Editing a minibinder against a TlpA family protein disulfide reductase

The target, a TlpA family protein disulfide reductase from Pseudomonadota, or possibly one domain of it: MSDDIVGDVEVHARARELPSLRFTDGNGAATSLAAFRDRVVLLNVWATWCGPCREEMPTLDRLQAALGGPHFEVVAVSVDAGGLPAVQTFFRETGVKHLHPYLDTFHDAAALITTGIPITLLVDRKGREAGRKLGPATWDDPRMLQLIRRYLLA

The starting binder, 88 residues long: MSLEEKKEEIKKKLSELLKEYKELVEKDPEKEKEYLKEIAKAMNDFLIKIVGPPMKGMFNPDQMPPKGFEDAVESIANIAIKKLERQQ

Predicted structure:
């Protein structure tokens, strides 16, 4: 109960195993969560038509700018049926500069959806779910950065 | 109802409701947001009936712009079908 961080992220007492999650990158190449081994991943399931997703997207982009690199990535996987063009148009129109587009081409990320989007999972370096947030958050908040840095040191 | 029958019903019903929405807006564009709310509710009610609680509130008309509504319908139909498949 008292484990909530900024934006009510539920941090698990023990990391949970995740199923194989396949998706495609901005070049259309197939990839999966396994390809991000040894990185902390903030896995975000979203769509361009989702209001709360749109509201939080600038904070995710700023987080990627601040922490993105060989040890951390925001992996924002879109469930837009319009695919890469829909995401690219959204990034251009809203000024998203640092996030890479990912598409839920195989519908693996959509299976995580329980009560709607956005849904965000904090994934540790071993590919396990360390925590999750249902609904939007301010991802570039200093307390969120501190939470993520904990898993970078683990 | 079989899994395949449910999938077909989802595609058919959401397509019919989307068509109804477009026809309503064509006749009275000034009520576009009102029609969006009415049709989104019908889609939500239908999806909850055929798929169950995981589809509750997938169409949120207060936070969904009319411009993206058709894309949302297609996306949510795909999600509904996938959830049905995983329930089997």
């Amino acid at each position: 109960m008292s484990d909530d961080i900024v934006g009510d992220v539920e941090v698990h007492a023990r990391a949970r195993e995740l199923p194989s999650l396949r998706f495609t990158d901005g070049n259309g190449a197939a990839t999966s969560l396994a390809a991000f081994r040894d990185r902390v991943v903030l896995l975000n399931v979203w769509a361009t038509w989702c209001g709360p997703c749109r509201e939080e997207m600038p904070t995710l982009d700023r987080l990627q700018a601040a922490l993105g690199g060989p040890h951390f990535e925001v992996v924002a996987v879109s469930v837009d049926a319009g695919g890469l063009p829909a995401v690219q148009t959204f990034f251009r129109e809203t000024g998203v500069k640092h996030l890479h587009p990912y598409l839920d081409t195989f519908h693996d990320a959509a299976a995580l959806i329980t009560t709607g989007i956005p849904i965000t999972l904090l994934v540790d370096r071993k590919g396990r779910e360390a925590g999750r947030k249902l609904g939007p958050a301010t991802w570039d908040d200093p307390r969120m950065l501190q939470l993520i840095r904990r898993y970078l040191l683990a | 109802m079989s899994l395949e029958e449910k999938k077909e019903e989802i595609k058919k019903k959401l397509s019919e409701l989307l068509k109804e929405y477009k026809e309503l807006v064509e006749k009275d564009p000034e009520k576009e947001k009102e029609y969006l709310k009415e049709i989104a509710k019908a889609m939500n009610d239908f999806l909850i009936k055929i798929v169950g609680p995981p589809m509750k509130g997938m169409f949120n008309p207060d936070q969904m712009p009319p411009k993206g509504f058709e894309d949302a319908v297609e996306s949510i139909a795909n999600i509904a079908i996938k959830k049905l498949e995983r329930q089997q």

The site on the target combined loop residues, including Trp49, Val79 to Gly82, His107 and Ile113 to Ile117, with nearby helices. The binder lay across it using its third helix and the preceding loop. All structures and effects on binding described here were computed, not measured.

The first trial, Q63L, ranked lower than the parent sequence, the best design so far. Binder loop residue Gln63 rested against target Pro52, and leucine did too. The contacts left the decline unexplained, though a branched, nonpolar side chain may have suited this spot less well.

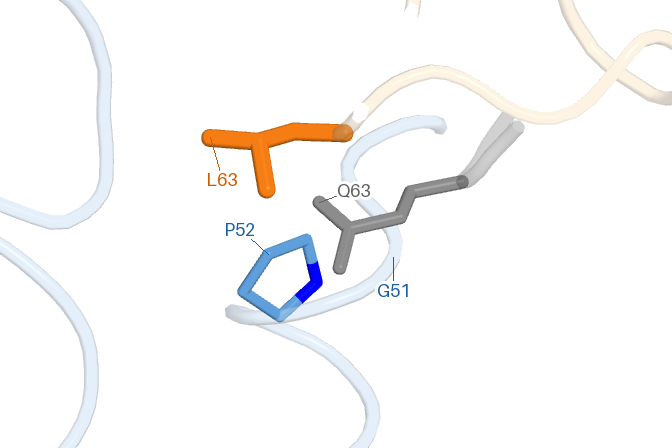
Q63L near target Gly51 and Pro52, with the old side chain gray, the new one orange and target residues blue. Here and below, any dashes link polar atoms that lie close in one sampled model; the text follows the consensus of the predictions, so the two can differ.

With Q63M+D71W, the modelled interface deteriorated sharply. Binder Met63 touched target Gly51 as well as Pro52. In the third helix, Asp71 had only grazed target Trp49, whereas tryptophan lay against Gly82. Extra contact was evidently not enough, and neither edit could be blamed alone.

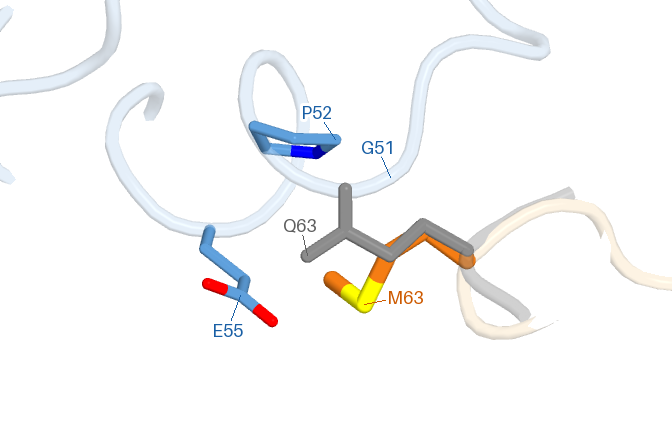
Q63M beside target Gly51, Pro52 and Glu55.

K67G+A72Q was predicted to be damaging. Glycine gave up binder Lys67's faint contact with target Glu93, while Gln72 met target Trp49 as alanine had. Glycine can loosen a helix and glutamine may have crowded the tryptophan, but the trial did not separate these possibilities.

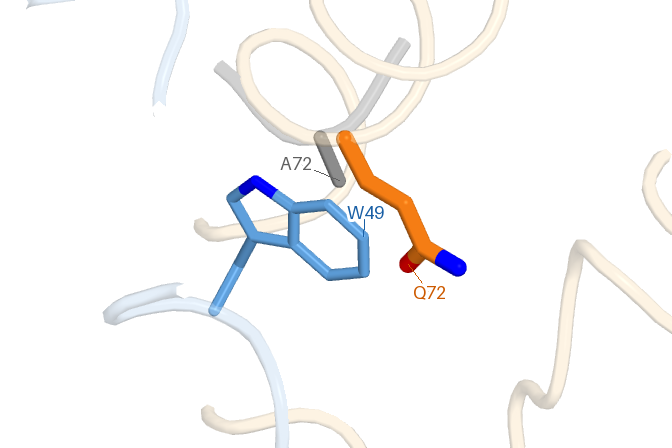
A72Q next to target Trp49.

M58E ranked far lower. Binder loop residue Met58 had lain against target Gly116, and with glutamate there the complex could not be placed reliably. A charge is costly to bury without a partner, which may explain the result.

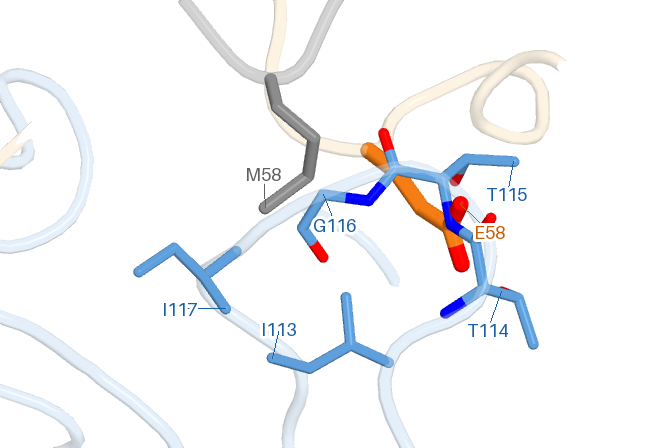
M58E, laid onto the earlier design's pose, with target Ile113 to Ile117.

M64F+G68W was predicted to be tolerated, with little net change. Binder Phe64 kept methionine's contact with target Trp49, and Trp68 leaned on that same ring, which glycine had hardly reached. Binder Met58 gained contact with target Ile113 while Lys83 lost it. Together, the added aromatics offered no advantage.

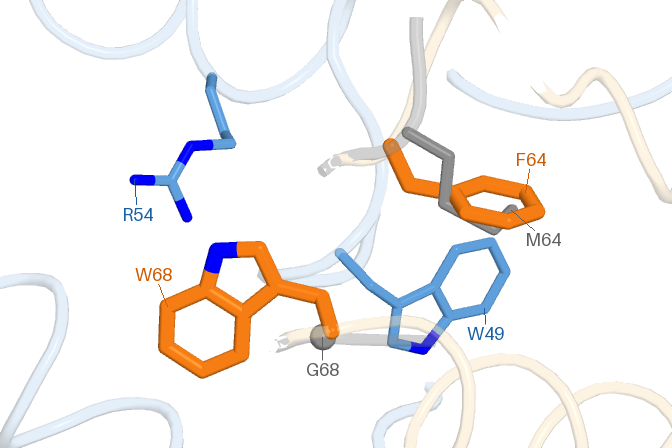
G68W and M64F with target Trp49 and Arg54.

K56M left the ranking about the same. Lysine and methionine at this binder loop position both merely brushed target Thr115, suggesting that the charge mattered little. Elsewhere, binder Asp71 formed a hydrogen bond to the backbone of target Ala81 but approached the like-charged Asp80.

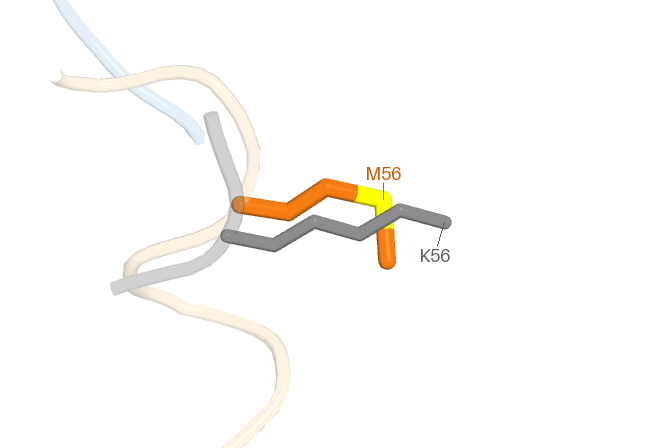
K56M, with no target residue close enough to be drawn.

With G68Y+R86V, the modelled interface improved greatly, and this became the parent sequence. Where binder Gly68 had offered almost nothing, tyrosine nestled against target Thr48, Trp49 and Arg54 and hydrogen-bonded to the arginine. Binder Arg86 gave up a salt bridge to target Asp108 and a hydrogen bond to the His107 backbone, leaving a valine that only skimmed Ala111. Tyrosine's ring and hydroxyl offered a plausible explanation, although the gain belonged to the pair.

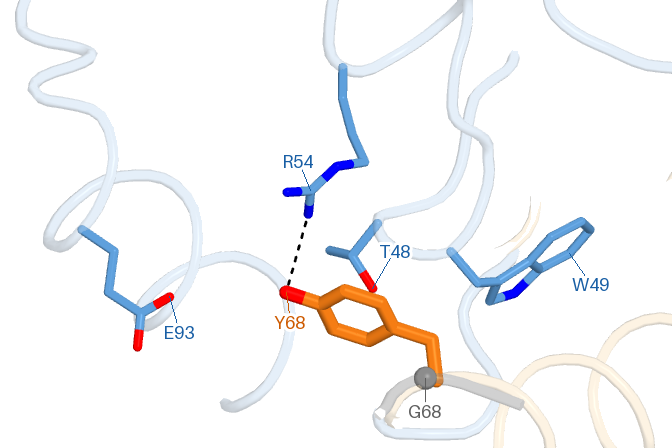
G68Y among target Thr48, Trp49, Arg54 and Glu93.

F59L was predicted to be advantageous and was carried forward into the parent sequence. Neither side chain at this binder loop position made lasting contact with the target. However, binder Pro54 now reached target Ile113, and binder Lys83 reached target Ala111. The benefit was probably indirect, perhaps from the smaller leucine letting the loop settle differently.

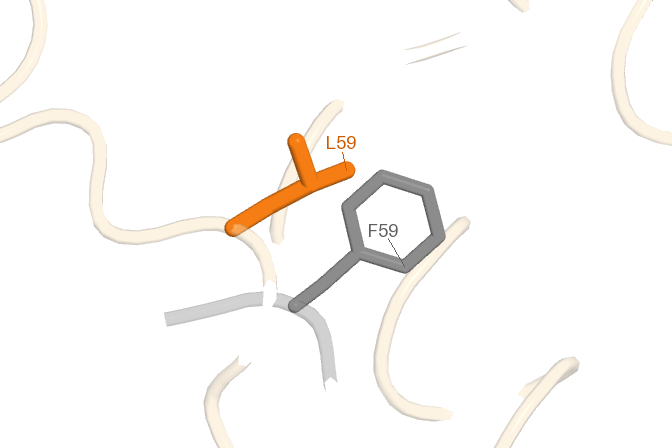
F59L, with no target residue near enough to be shown.

Y68Q ranked about level with the parent sequence and was not kept. Binder Gln68 retained contact with target Trp49 and replaced tyrosine's hydrogen bond to Arg54 with one to Thr48. The backbone of binder Gln63 also bonded to target Arg54. An aromatic ring thus seemed dispensable when other polar contacts compensated.

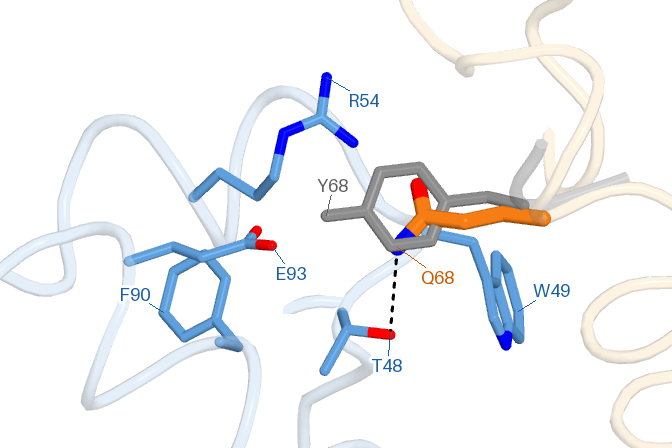
Y68Q with target Thr48, Trp49, Arg54, Phe90 and Glu93.

Y68I made the modelled interface deteriorate. Binder Ile68 still touched target Trp49, but tyrosine's contacts with Thr48 and Arg54 were gone, and binder Pro54 left target Ile113. Set beside glutamine, this suggested that position 68 benefited from a hydrogen bond as well as packing.

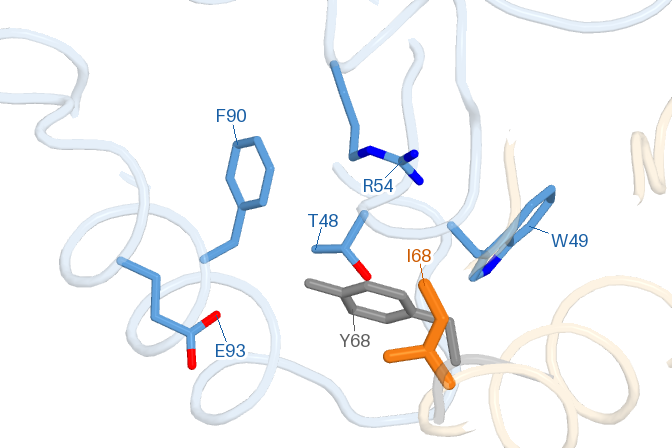
Y68I with target Thr48, Trp49, Arg54, Phe90 and Glu93.

S75D ranked lower. In the binder's third helix, Ser75 hydrogen-bonded to target Trp49 and the Ala81 backbone. Aspartate preserved both bonds but pressed a negative charge against target Asp80, while binder Asp71 withdrew from Asp80 and Ala81. Repulsion was the likely cost of replacing the small, neutral serine.

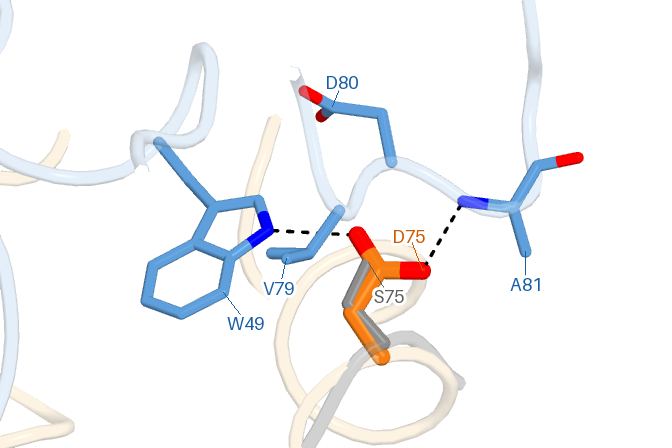
S75D beside target Trp49, Val79, Asp80 and Ala81.

P65V was predicted to be severely damaging. Binder Pro65 had only a glancing contact with target Arg54, and valine had no stable one. Farther along the loop, binder Pro54 lost its packing on target Ile113 and its backbone hydrogen bond with Gly116, and binder Gln63 left target Gly51. Proline restricts backbone motion, so it may have held the loop in shape.

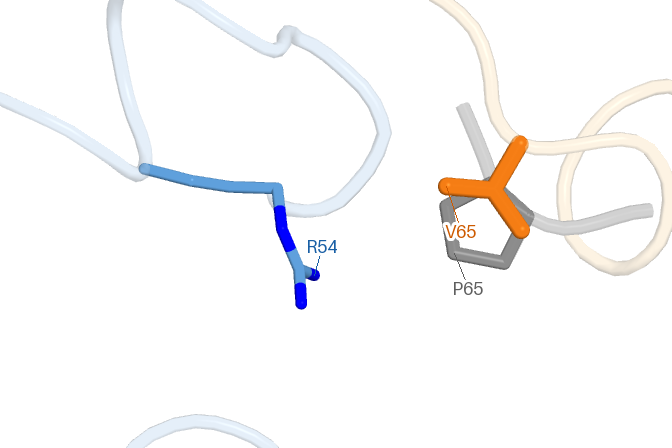
P65V near target Arg54.

The modelled interface deteriorated with M58S. Binder Met58 had covered target Ile113 and Gly116, whereas serine only grazed Trp49. Binder Pro54 also lost its hold on target Ile113 and Gly116, and Tyr68 its bond to target Arg54. Together with the glutamate result, this pointed to a need for a long, nonpolar side chain.

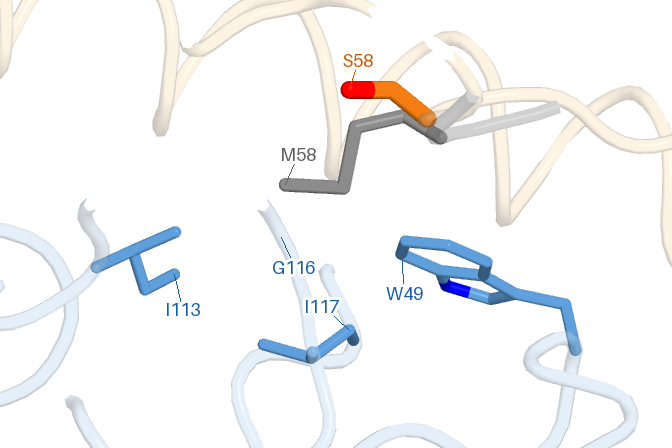
M58S with target Trp49, Ile113, Gly116 and Ile117.

P54N+N78S ranked much lower. Binder Pro54 had sat against target Ile113 and Thr114, with its backbone bonded to Gly116, but asparagine kept only a faint touch on Thr114. In the third helix, shortening Asn78 to serine nearly removed the contact with target His107. Binder Met58, Gln63 and Met64 also lost packing, suggesting a wider loop disturbance that could not be assigned to either edit.

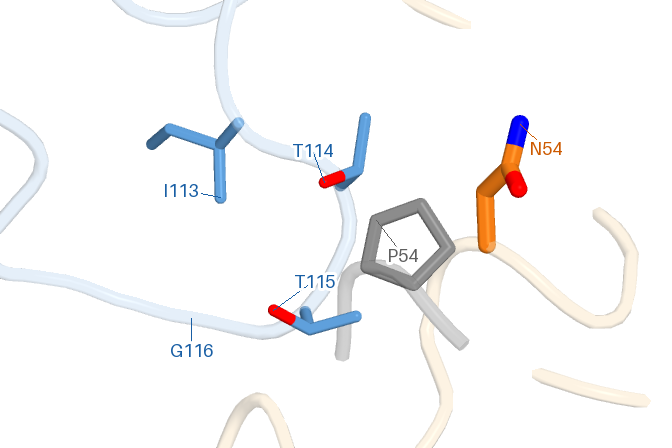
P54N alongside target Ile113, Thr114, Thr115 and Gly116.

For I79F+V86T, the prediction was heavy damage. Binder Ile79 had spanned target Val79 and Ile113, while phenylalanine kept Ile113 but exchanged Val79 for Ala110. Binder Thr86 lost valine's light touch on target Ala111. Binder Pro54 and Asn78 lost contacts too, so the larger ring may have shifted the helix, though it was not tested alone.

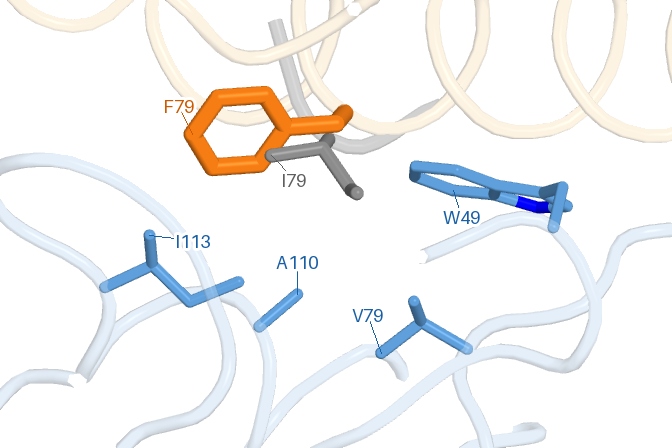
I79F among target Trp49, Val79, Ala110 and Ile113.

K56Q was predicted to be tolerated but did not displace the parent sequence. Binder Lys56 had skimmed target Thr115 and Gly116, and glutamine settled more firmly on Thr115, while binder Met58 gained contact with target Ile117. As with methionine, changing this peripheral side chain made little difference.

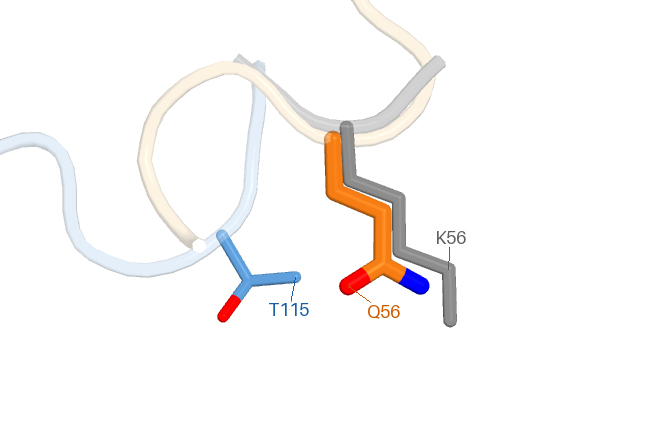
K56Q next to target Thr115.

Under Y68H+D71I, the modelled interface deteriorated markedly. Binder His68 kept only target Trp49, losing Thr48 and Arg54. Binder Ile71 removed the like charge near target Asp80, but traded aspartate's hydrogen bonds to the Ala81 and Gly82 backbone for simple packing. Lost polar contacts may have outweighed the reduced repulsion, with each edit's share unknown.

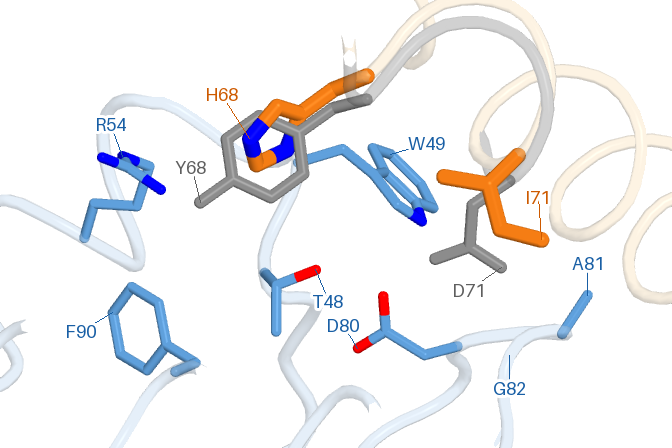
D71I and Y68H with target Thr48, Trp49, Arg54, Asp80, Ala81, Gly82 and Phe90.

The best design overall carried F59L+G68Y+R86V. It ranked far higher than the start, and its interface was predicted with confidence: MSLEEKKEEIKKKLSELLKEYKELVEKDPEKEKEYLKEIAKAMNDFLIKIVGPPMKGMLNPDQMPPKYFEDAVESIANIAIKKLEVQQ

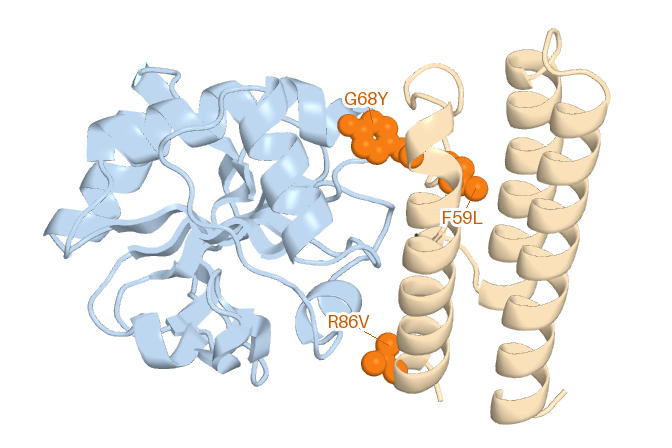
The whole final complex, with the target pale blue, the binder pale orange and side chains that differ from the start as orange spheres.

The predictions favored a binder that surrounded target Trp49, using Met64, Tyr68, Ala72, Ser75 and Ile76. Binder position 68 did best with tyrosine or glutamine, which both touched that ring and hydrogen-bonded to target Arg54 or Thr48. Position 75 preferred neutral serine to an acid beside target Asp80. Binder Asp71 bonded to the neighbouring target backbone, and its hydrophobic replacements fared poorly, though only in paired edits.

Around target Ile113 and Gly116, the predictions favored nonpolar packing from binder Pro54, Met58 and Ile79, with Met58 the best supported by single edits. Binder Asn78 and Lys82 met target His107, Lys83 bonded to the backbone of target Ala111 and Ile113, and Lys67 paired with target Glu93. In the binder loop, Leu59, Gln63 and Pro65 were preferred, while position 56 was permissive and the salt bridge from helix position 86 appeared expendable. The changes to avoid were a charged or small polar residue at 58, an acid at 75, loss of the proline at 65, and purely hydrophobic replacements for the polar side chains at 63 and 68.